# Side-chain swaps in a minibinder against an HMA domain-containing protein

The target is an HMA domain-containing protein from Lactobacillales.

Target sequence: MIVLNAPVQQDKIIETLTTYNEEGLTFEFIEKKGMKLYFNTNATDLEATAKKVKEIIKETPYGAVLYFQVTAE

Starting binder: SAVAEAAATNRGFVANAREKHKTASREQKRILRGWVREFRGVARNAANAETDPANRRMYRNMEQGMSDLLRELFGEQ

This is the structural model for those sequences.
């Protein structure tokens, strides 16, 4: 499971990840608990995927200066 | 607790805003300003929904902290 701690821009993050489909990598939004967003992914290496998610969001127009953390759980 | 996690996130958010502001372009500064306002709203809404007086005060402190940050970085009243 991929977890983002994101206090702001949560709707844009959900949209970005749930519409992401590069090289077969996909995400499914599970739930929000407070500032944390939980996603399933078809990836098997969750630590590498968490690093990739950080890059995906940082490369968006809204993500360049956004404060958020991504972890694999 | 939920409020403790929010407080830790708020501290990281503040540190990031200060750090990014040092080298931010004009457009990036506009984006940062909007997100400080958005976090202030998140804190305000959490305080308004909170029934425990101590937790509510913590959310109000975060709300006030965002107003202070707006004044510090962007000159906002």
């Amino acid at each position: 499971m991929i977890v983002l701690n994101a206090p702001v821009q949560q709707d844009k993050i959900i949209e970005t990840l749930t519409t992401y489909n590069e090289e077969g990598l996909t995400f499914e939004f599970i739930e929000k608990k407070g500032m944390k967003l939980y996603f399933n992914t078809n990836a098997t290496d969750l630590e590498a995927t968490a690093k990739k998610v950080k890059e995906i969001i940082k490369e968006t127009p809204y993500g360049a200066v956004l404060y958020f953390q991504v972890t694999a759980e | 607790s939920a409020v403790a996690e929010a407080a830790a996130t708020n501290r990281g958010f503040v540190a990031n805003a200060r750090e990014k502001h040092k080298t931010a372009s004009r457009e990036q500064k506009r984006i940062l300003r909007g997100w400080v306002r958005e976090f202030r709203g998140v804190a305000r809404n959490a305080a308004n929904a909170e029934t425990d007086p101590a937790n509510r005060r913590m959310y109000r402190n975060m709300e006030q902290g965002m107003s202070d940050l707006l004044r510090e970085l962007f000159g906002e009243q």

All structures here are computed, so every effect on binding is a prediction rather than a measurement.

## Phe39 to Tyr

Phe39, in the binder's second helix, rests against the target's Pro7, Val8 and Met35. Swapping it for Tyr adds a hydroxyl to the ring. With Tyr39 in place, the binder is predicted to underperform the starting design.

The ring keeps its partners, but binder Glu38 loses its hydrogen bond to the backbone of target Gln9. The hydroxyl probably suits this nonpolar patch poorly. The starting design remains the template, the best design so far and the basis for the next mutant.

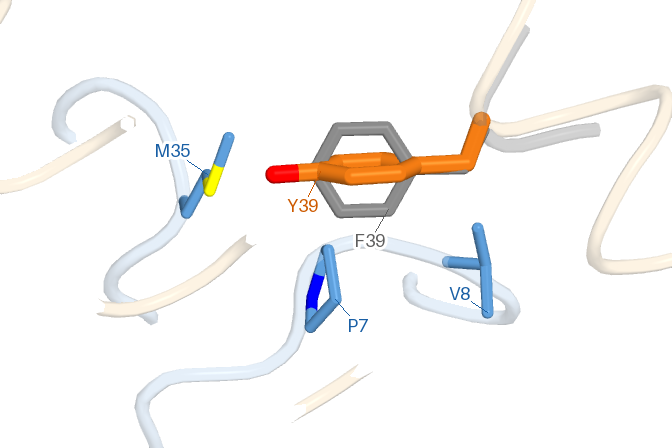
Phe39 to Tyr, with the old side chain in gray, the new one in orange, and target Pro7, Val8 and Met35 in blue. These views use one predicted model apiece and draw its polar contacts as dashes; the text counts only contacts that most of the models share.

## Asn55 to Leu

Asn55, in the binder's third helix, has no steady contact with the target. The swap to Leu boosts predicted affinity.

Leu55 makes no lasting contact either, although binder Phe13 now reaches target Pro7. Leucine favors helices more than asparagine does, so the benefit may come indirectly, from a steadier fold. This mutant becomes the template.

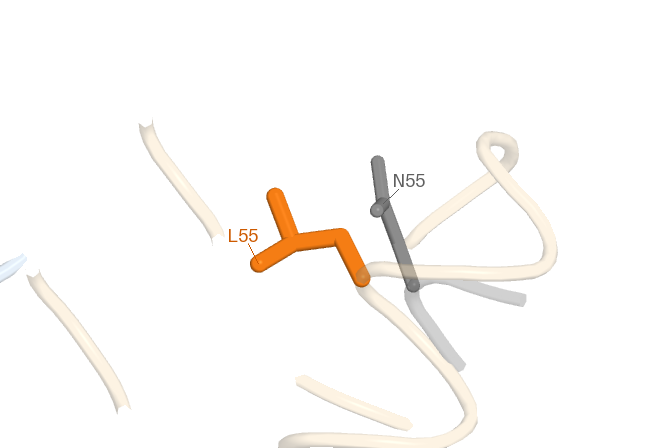
Asn55 to Leu, with the old binder laid onto the new pose and no target residue near enough to draw.

## Phe39 to Tyr alongside Leu55

In the new template, binder Phe39 still meets target Pro7, Val8 and Met35. When it is swapped for Tyr, modeled binding is greatly diminished.

Tyr39 touches the same residues, so the contacts do not explain the drop. One plausible cost is stripping water from the hydroxyl without giving it a new hydrogen-bond partner. Phe39 stays.

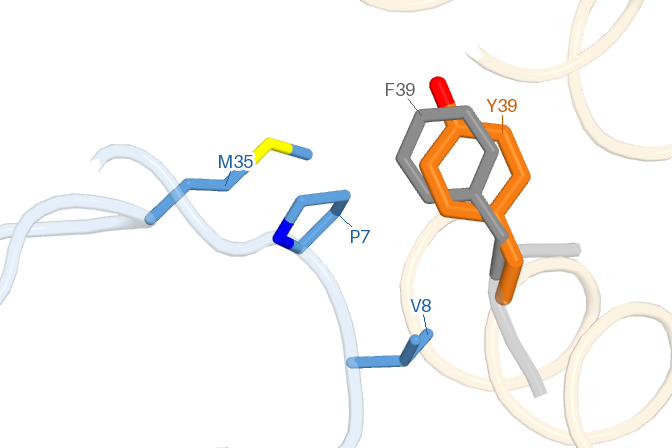
Phe39 to Tyr beside target Pro7, Val8 and Met35.

## Asn16 to Tyr

Asn16, in the binder's first helix, hydrogen-bonds to the backbone of target Val65 and lies against target Tyr67. The predicted consequence of swapping it for Tyr is weakened binding.

Tyr16 keeps both interactions, but binder Phe13 parts from target Pro7, and binder Leu32 from target Val65. Making room for the larger side chain may disturb the surrounding fit. The template keeps Asn16.

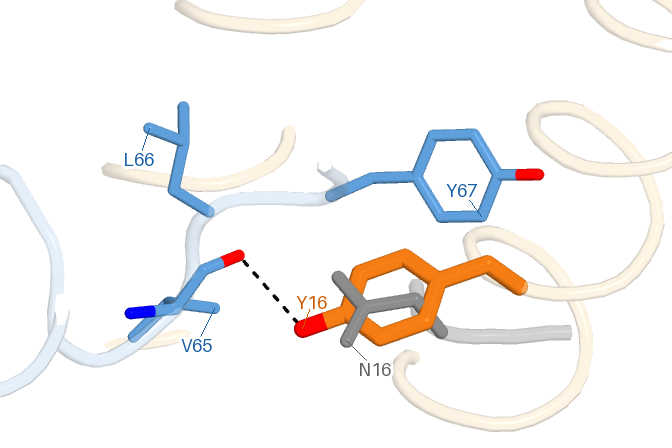
Asn16 to Tyr beside target Val65, Leu66 and Tyr67.

## Leu32 to Ala

Leu32, in the binder's second helix, presses against target Val65. With Ala in its place, the binder is expected to bind far less tightly.

The mutant cannot be placed reliably on the target, so its contacts are unknown. Alanine's lone methyl group is probably too short to supply leucine's hydrophobic packing. Leu32 is retained.

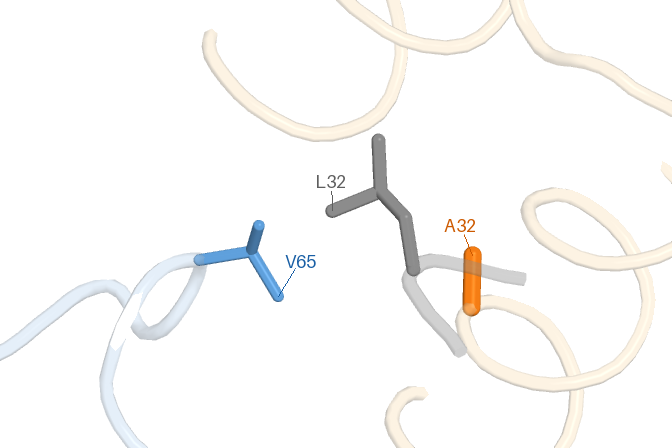
Leu32 to Ala, shown with target Val65.

## Pro53 to Arg

Pro53 sits in the binder's third helix and makes no persistent target contact. With Arg in place, the binder is predicted to roughly match the template.

Arg53 does not engage the target either, which may be why such a marked change in shape and charge matters so little. The swap is not carried forward.

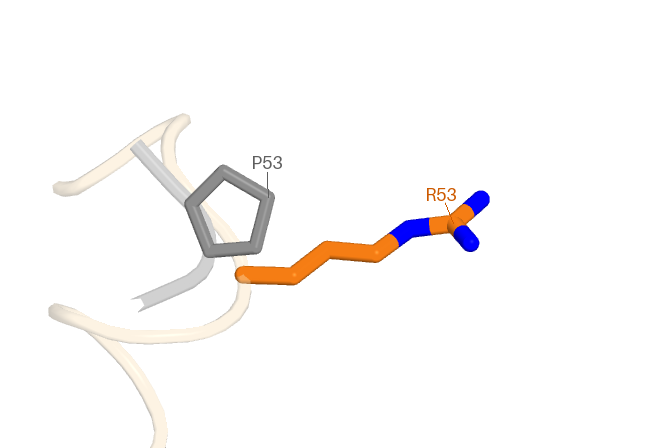
Pro53 to Arg, with no target residue close enough to show.

## Thr9 to Gln

Thr9, in the binder's first helix, hydrogen-bonds to target Asn5 and touches target Pro7. The swap to Gln compromises computed affinity.

Gln9 preserves the hydrogen bond but trades target Pro7 for Met35, while binder Ile31 loses contact with target Val65. Short, branched threonine seems to fit here better than a long, flexible amide. Thr9 stays.

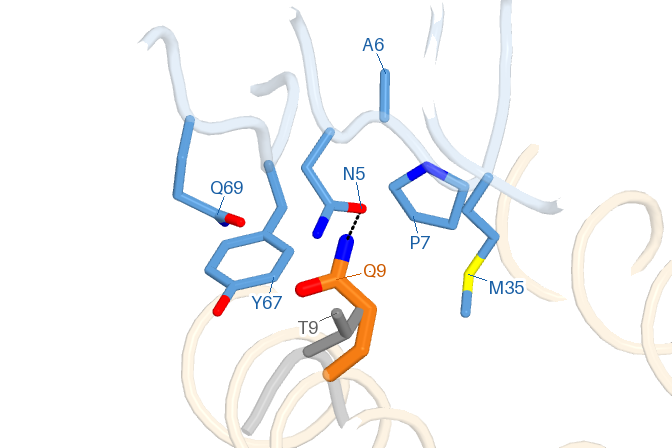
Thr9 to Gln among target residues including Asn5, Pro7 and Met35.

## Asn16 to Ile

Binder Asn16, which bonds to the backbone of target Val65 and touches target Tyr67, is now swapped for nonpolar Ile. In this mutant, predicted binding is diminished.

Ile16 still meets Tyr67, but its side chain cannot form the hydrogen bond. Elsewhere, binder Val42 and Met62 gain contact with target Met35, and binder Ala46 with target Gly34. Binder Phe13 leaves target Pro7, and binder Gln28 and Ile31 leave target Val65. Since Tyr16 keeps the bond and also falls short, this position probably needs a compact shape as well as polarity. The template is unchanged.

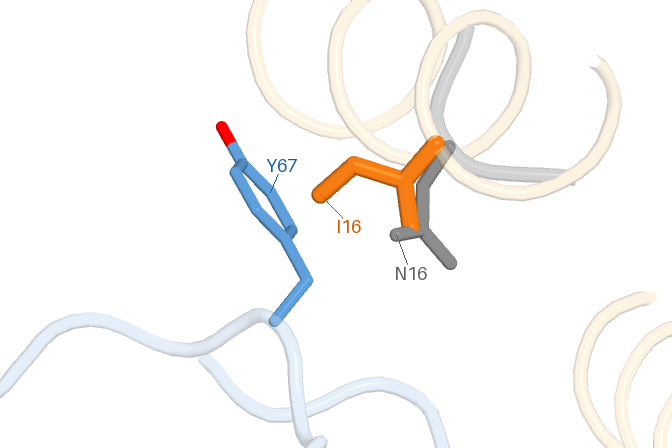
Asn16 to Ile beside target Tyr67, with the old binder superimposed on the new pose.

## Ala46 to Phe

Ala46, in the binder's second helix, has no stable contact with the target. With Phe here, the binder is predicted to bind far more tightly.

The new ring lies against target Gly34 and Met35. Glycine leaves the loop backbone accessible, and methionine offers a pliable, nonpolar partner for an aromatic ring. Phenylalanine probably covers a surface that alanine is too small to use well. This mutant, which also carries Leu55, becomes the template.

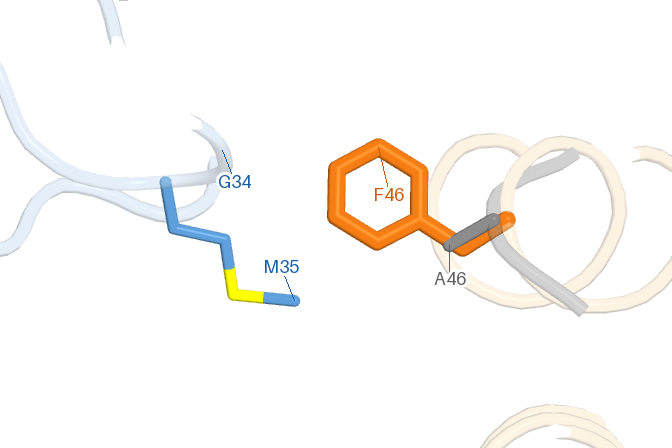
Ala46 to Phe beside target Gly34 and Met35.

## Phe39 to Tyr alongside Phe46 and Leu55

Binder Phe39, two helical turns from Phe46, continues to touch target Pro7, Val8 and Met35. The computed consequence of swapping it for Tyr is greatly weakened binding.

Again the ring's partners are unchanged. A penalty in three different templates suggests that the hydroxyl itself is the problem at this hydrophobic site. Phe39 is kept.

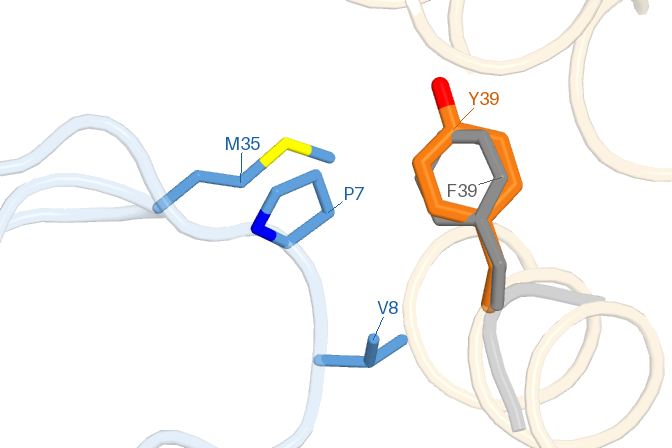
Phe39 to Tyr, shown with target Pro7, Val8 and Met35.

## Trp35 to Gln

Trp35, in the binder's second helix, spreads across target Val8, Gln9, Tyr62, Val65 and Leu66, and hydrogen-bonds to the backbone of Tyr62. With Gln in its place, the binder is expected to bind more tightly.

Gln35 keeps the hydrogen bond and the contacts with Val8, Gln9 and Leu66, but gives up packing against Tyr62 and Val65. Contacts alone do not explain the gain. Perhaps the slimmer amide reaches the target backbone with less crowding than the rigid indole. Gln35 joins Phe46 and Leu55 in the template.

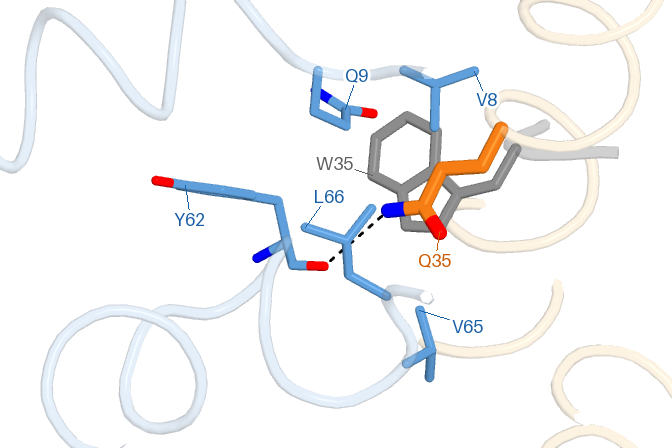
Trp35 to Gln among target Val8, Gln9, Tyr62, Val65 and Leu66.

## Phe13 to Trp

Phe13, in the binder's first helix, contacts target Val8 and Tyr67. With Trp in place, the binder is predicted to underperform the template.

Trp13 keeps those partners and adds target Pro7 and Leu66. However, binder Thr9 and Glu38 lose their respective hydrogen bonds to target Asn5 and Gln9, and binder Phe39 separates from target Val8. The larger ring seems to gain contact at its neighbors' expense. Phe13 stays.

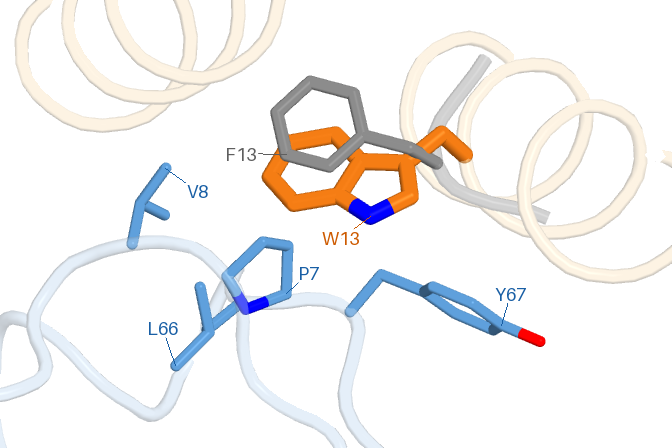
Phe13 to Trp among target Pro7, Val8, Leu66 and Tyr67.

## Ala8 to Ile

Ala8, in the binder's first helix, only grazes target Tyr67. The swap to Ile leaves predicted affinity about the same.

Ile8 likewise just brushes that ring, suggesting that the position is too peripheral for the extra bulk to help. The template keeps Ala8.

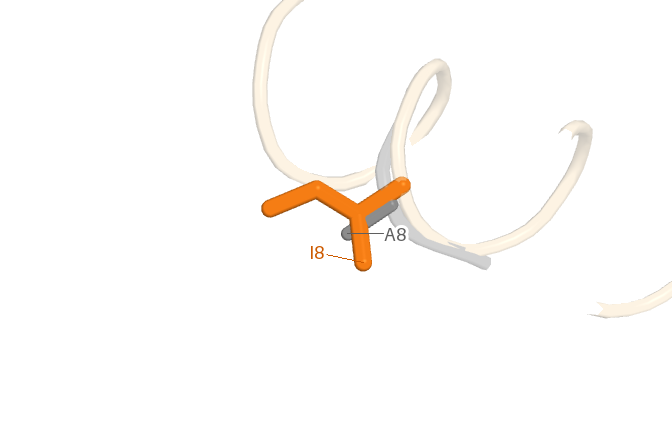
Ala8 to Ile, with no target residue near enough to draw.

## Glu38 to His

Glu38, in the binder's second helix, leans on target Val8 and hydrogen-bonds to the backbone of target Gln9. In the His38 mutant, modeled binding is diminished.

Histidine keeps the Val8 contact but not the bond. Binder Thr9 also loses its bond to target Asn5, and binder Phe13 its contact with target Val8. Glutamate's flexible carboxylate is probably better placed than an imidazole ring to accept a backbone hydrogen bond. Glu38 is retained.

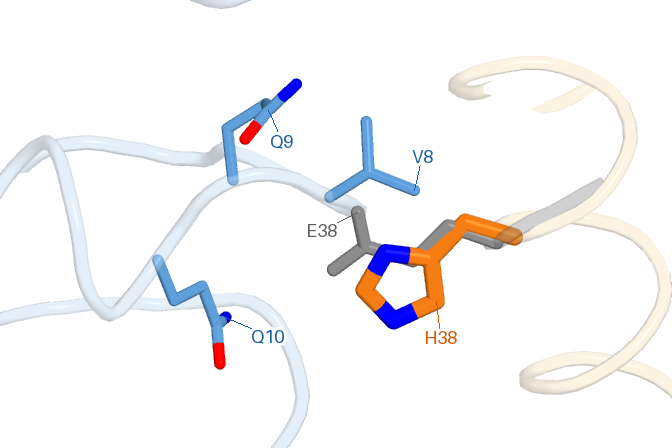
Glu38 to His beside target Val8, Gln9 and Gln10.

## Gly12 to Phe

Gly12, in the binder's first helix, makes only glancing contact with target Tyr67. With Phe here, the binder is predicted to bind about as tightly as the template.

Phe12 does settle against Tyr67, but this added packing, perhaps too exposed, brings no clear benefit. The swap is not carried forward.

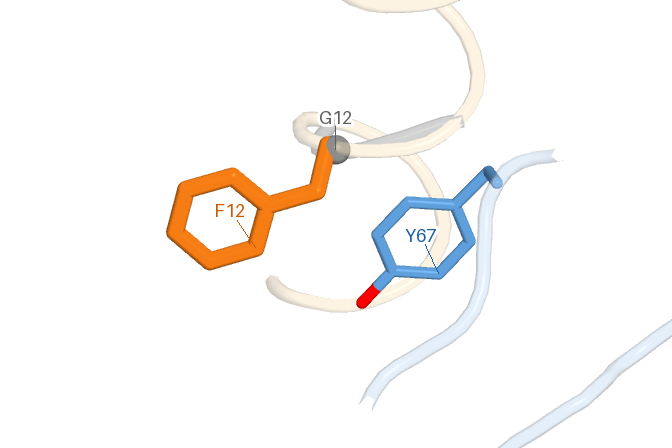
Gly12 to Phe beside target Tyr67.

## Phe39 to Leu

Binder Phe39, in contact with target Pro7, Val8 and Met35, is swapped for the smaller Leu. With Leu39 in place, the binder is expected to roughly match the template.

Leucine keeps only the Val8 contact, and binder Phe13 loses its own contact with that residue. In exchange, binder Thr9 reaches target Pro7 and binder Met62 reaches target Met35, which may compensate. Taken with the Tyr mutants, this suggests that nonpolar character matters more here than an aromatic ring. The template keeps Phe39.

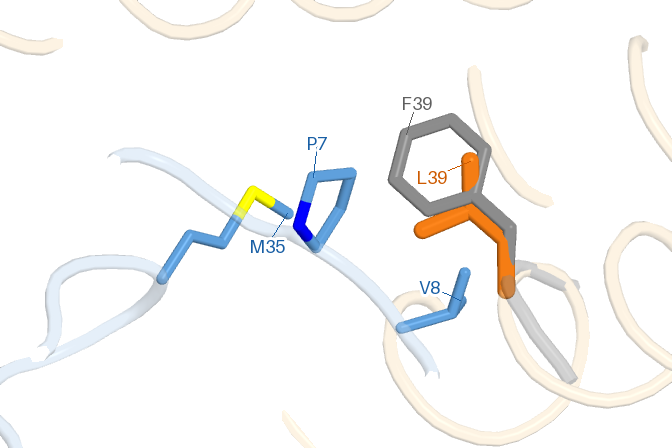
Phe39 to Leu beside target Pro7, Val8 and Met35.

## Trp35 to Gln, Ala46 to Phe and Asn55 to Leu together

The best design carries these three swaps. It is predicted to bind far better than the starting binder, and its interface is modeled with confidence.

Final binder: SAVAEAAATNRGFVANAREKHKTASREQKRILRGQVREFRGVARNFANAETDPALRRMYRNMEQGMSDLLRELFGEQ

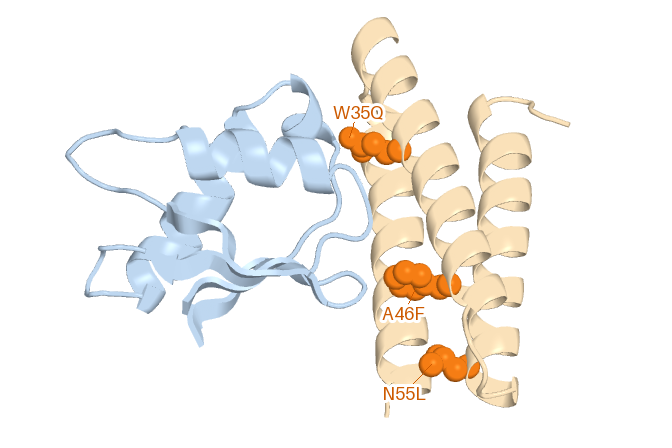
The final complex, with the target in pale blue, the binder in pale orange, and the side chains that differ from the start as orange spheres.

## What this target wants from a binder

The predictions favor hydrophobic cover for the target's nonpolar patches. Binder position 46 benefits from a large side chain, Phe, against target Gly34 and Met35. Binder position 39 takes Phe or Leu against target Val8, while binder Phe13 spans target Val8 and Tyr67. Target Val65 is flanked by binder Lys20, Gln28, Ile31 and Leu32, the last of which appears to need its bulk.

They also favor polar side chains that fit the target's backbone: binder Asn16 at Val65, Gln35 at Tyr62 and Glu38 at Gln9. Binder Thr9 adds a hydrogen bond to target Asn5. Outside the interface, the binder fares better with Leu55 than with Asn.

The binder swaps to avoid, by these predictions, are Tyr at 39 and Ala at 32 above all, along with Gln at 9, Trp at 13, Tyr or Ile at 16, and His at 38. More contact is not reliably better: Gln is preferred to Trp at 35, and extra bulk at 8 or 12 makes little difference.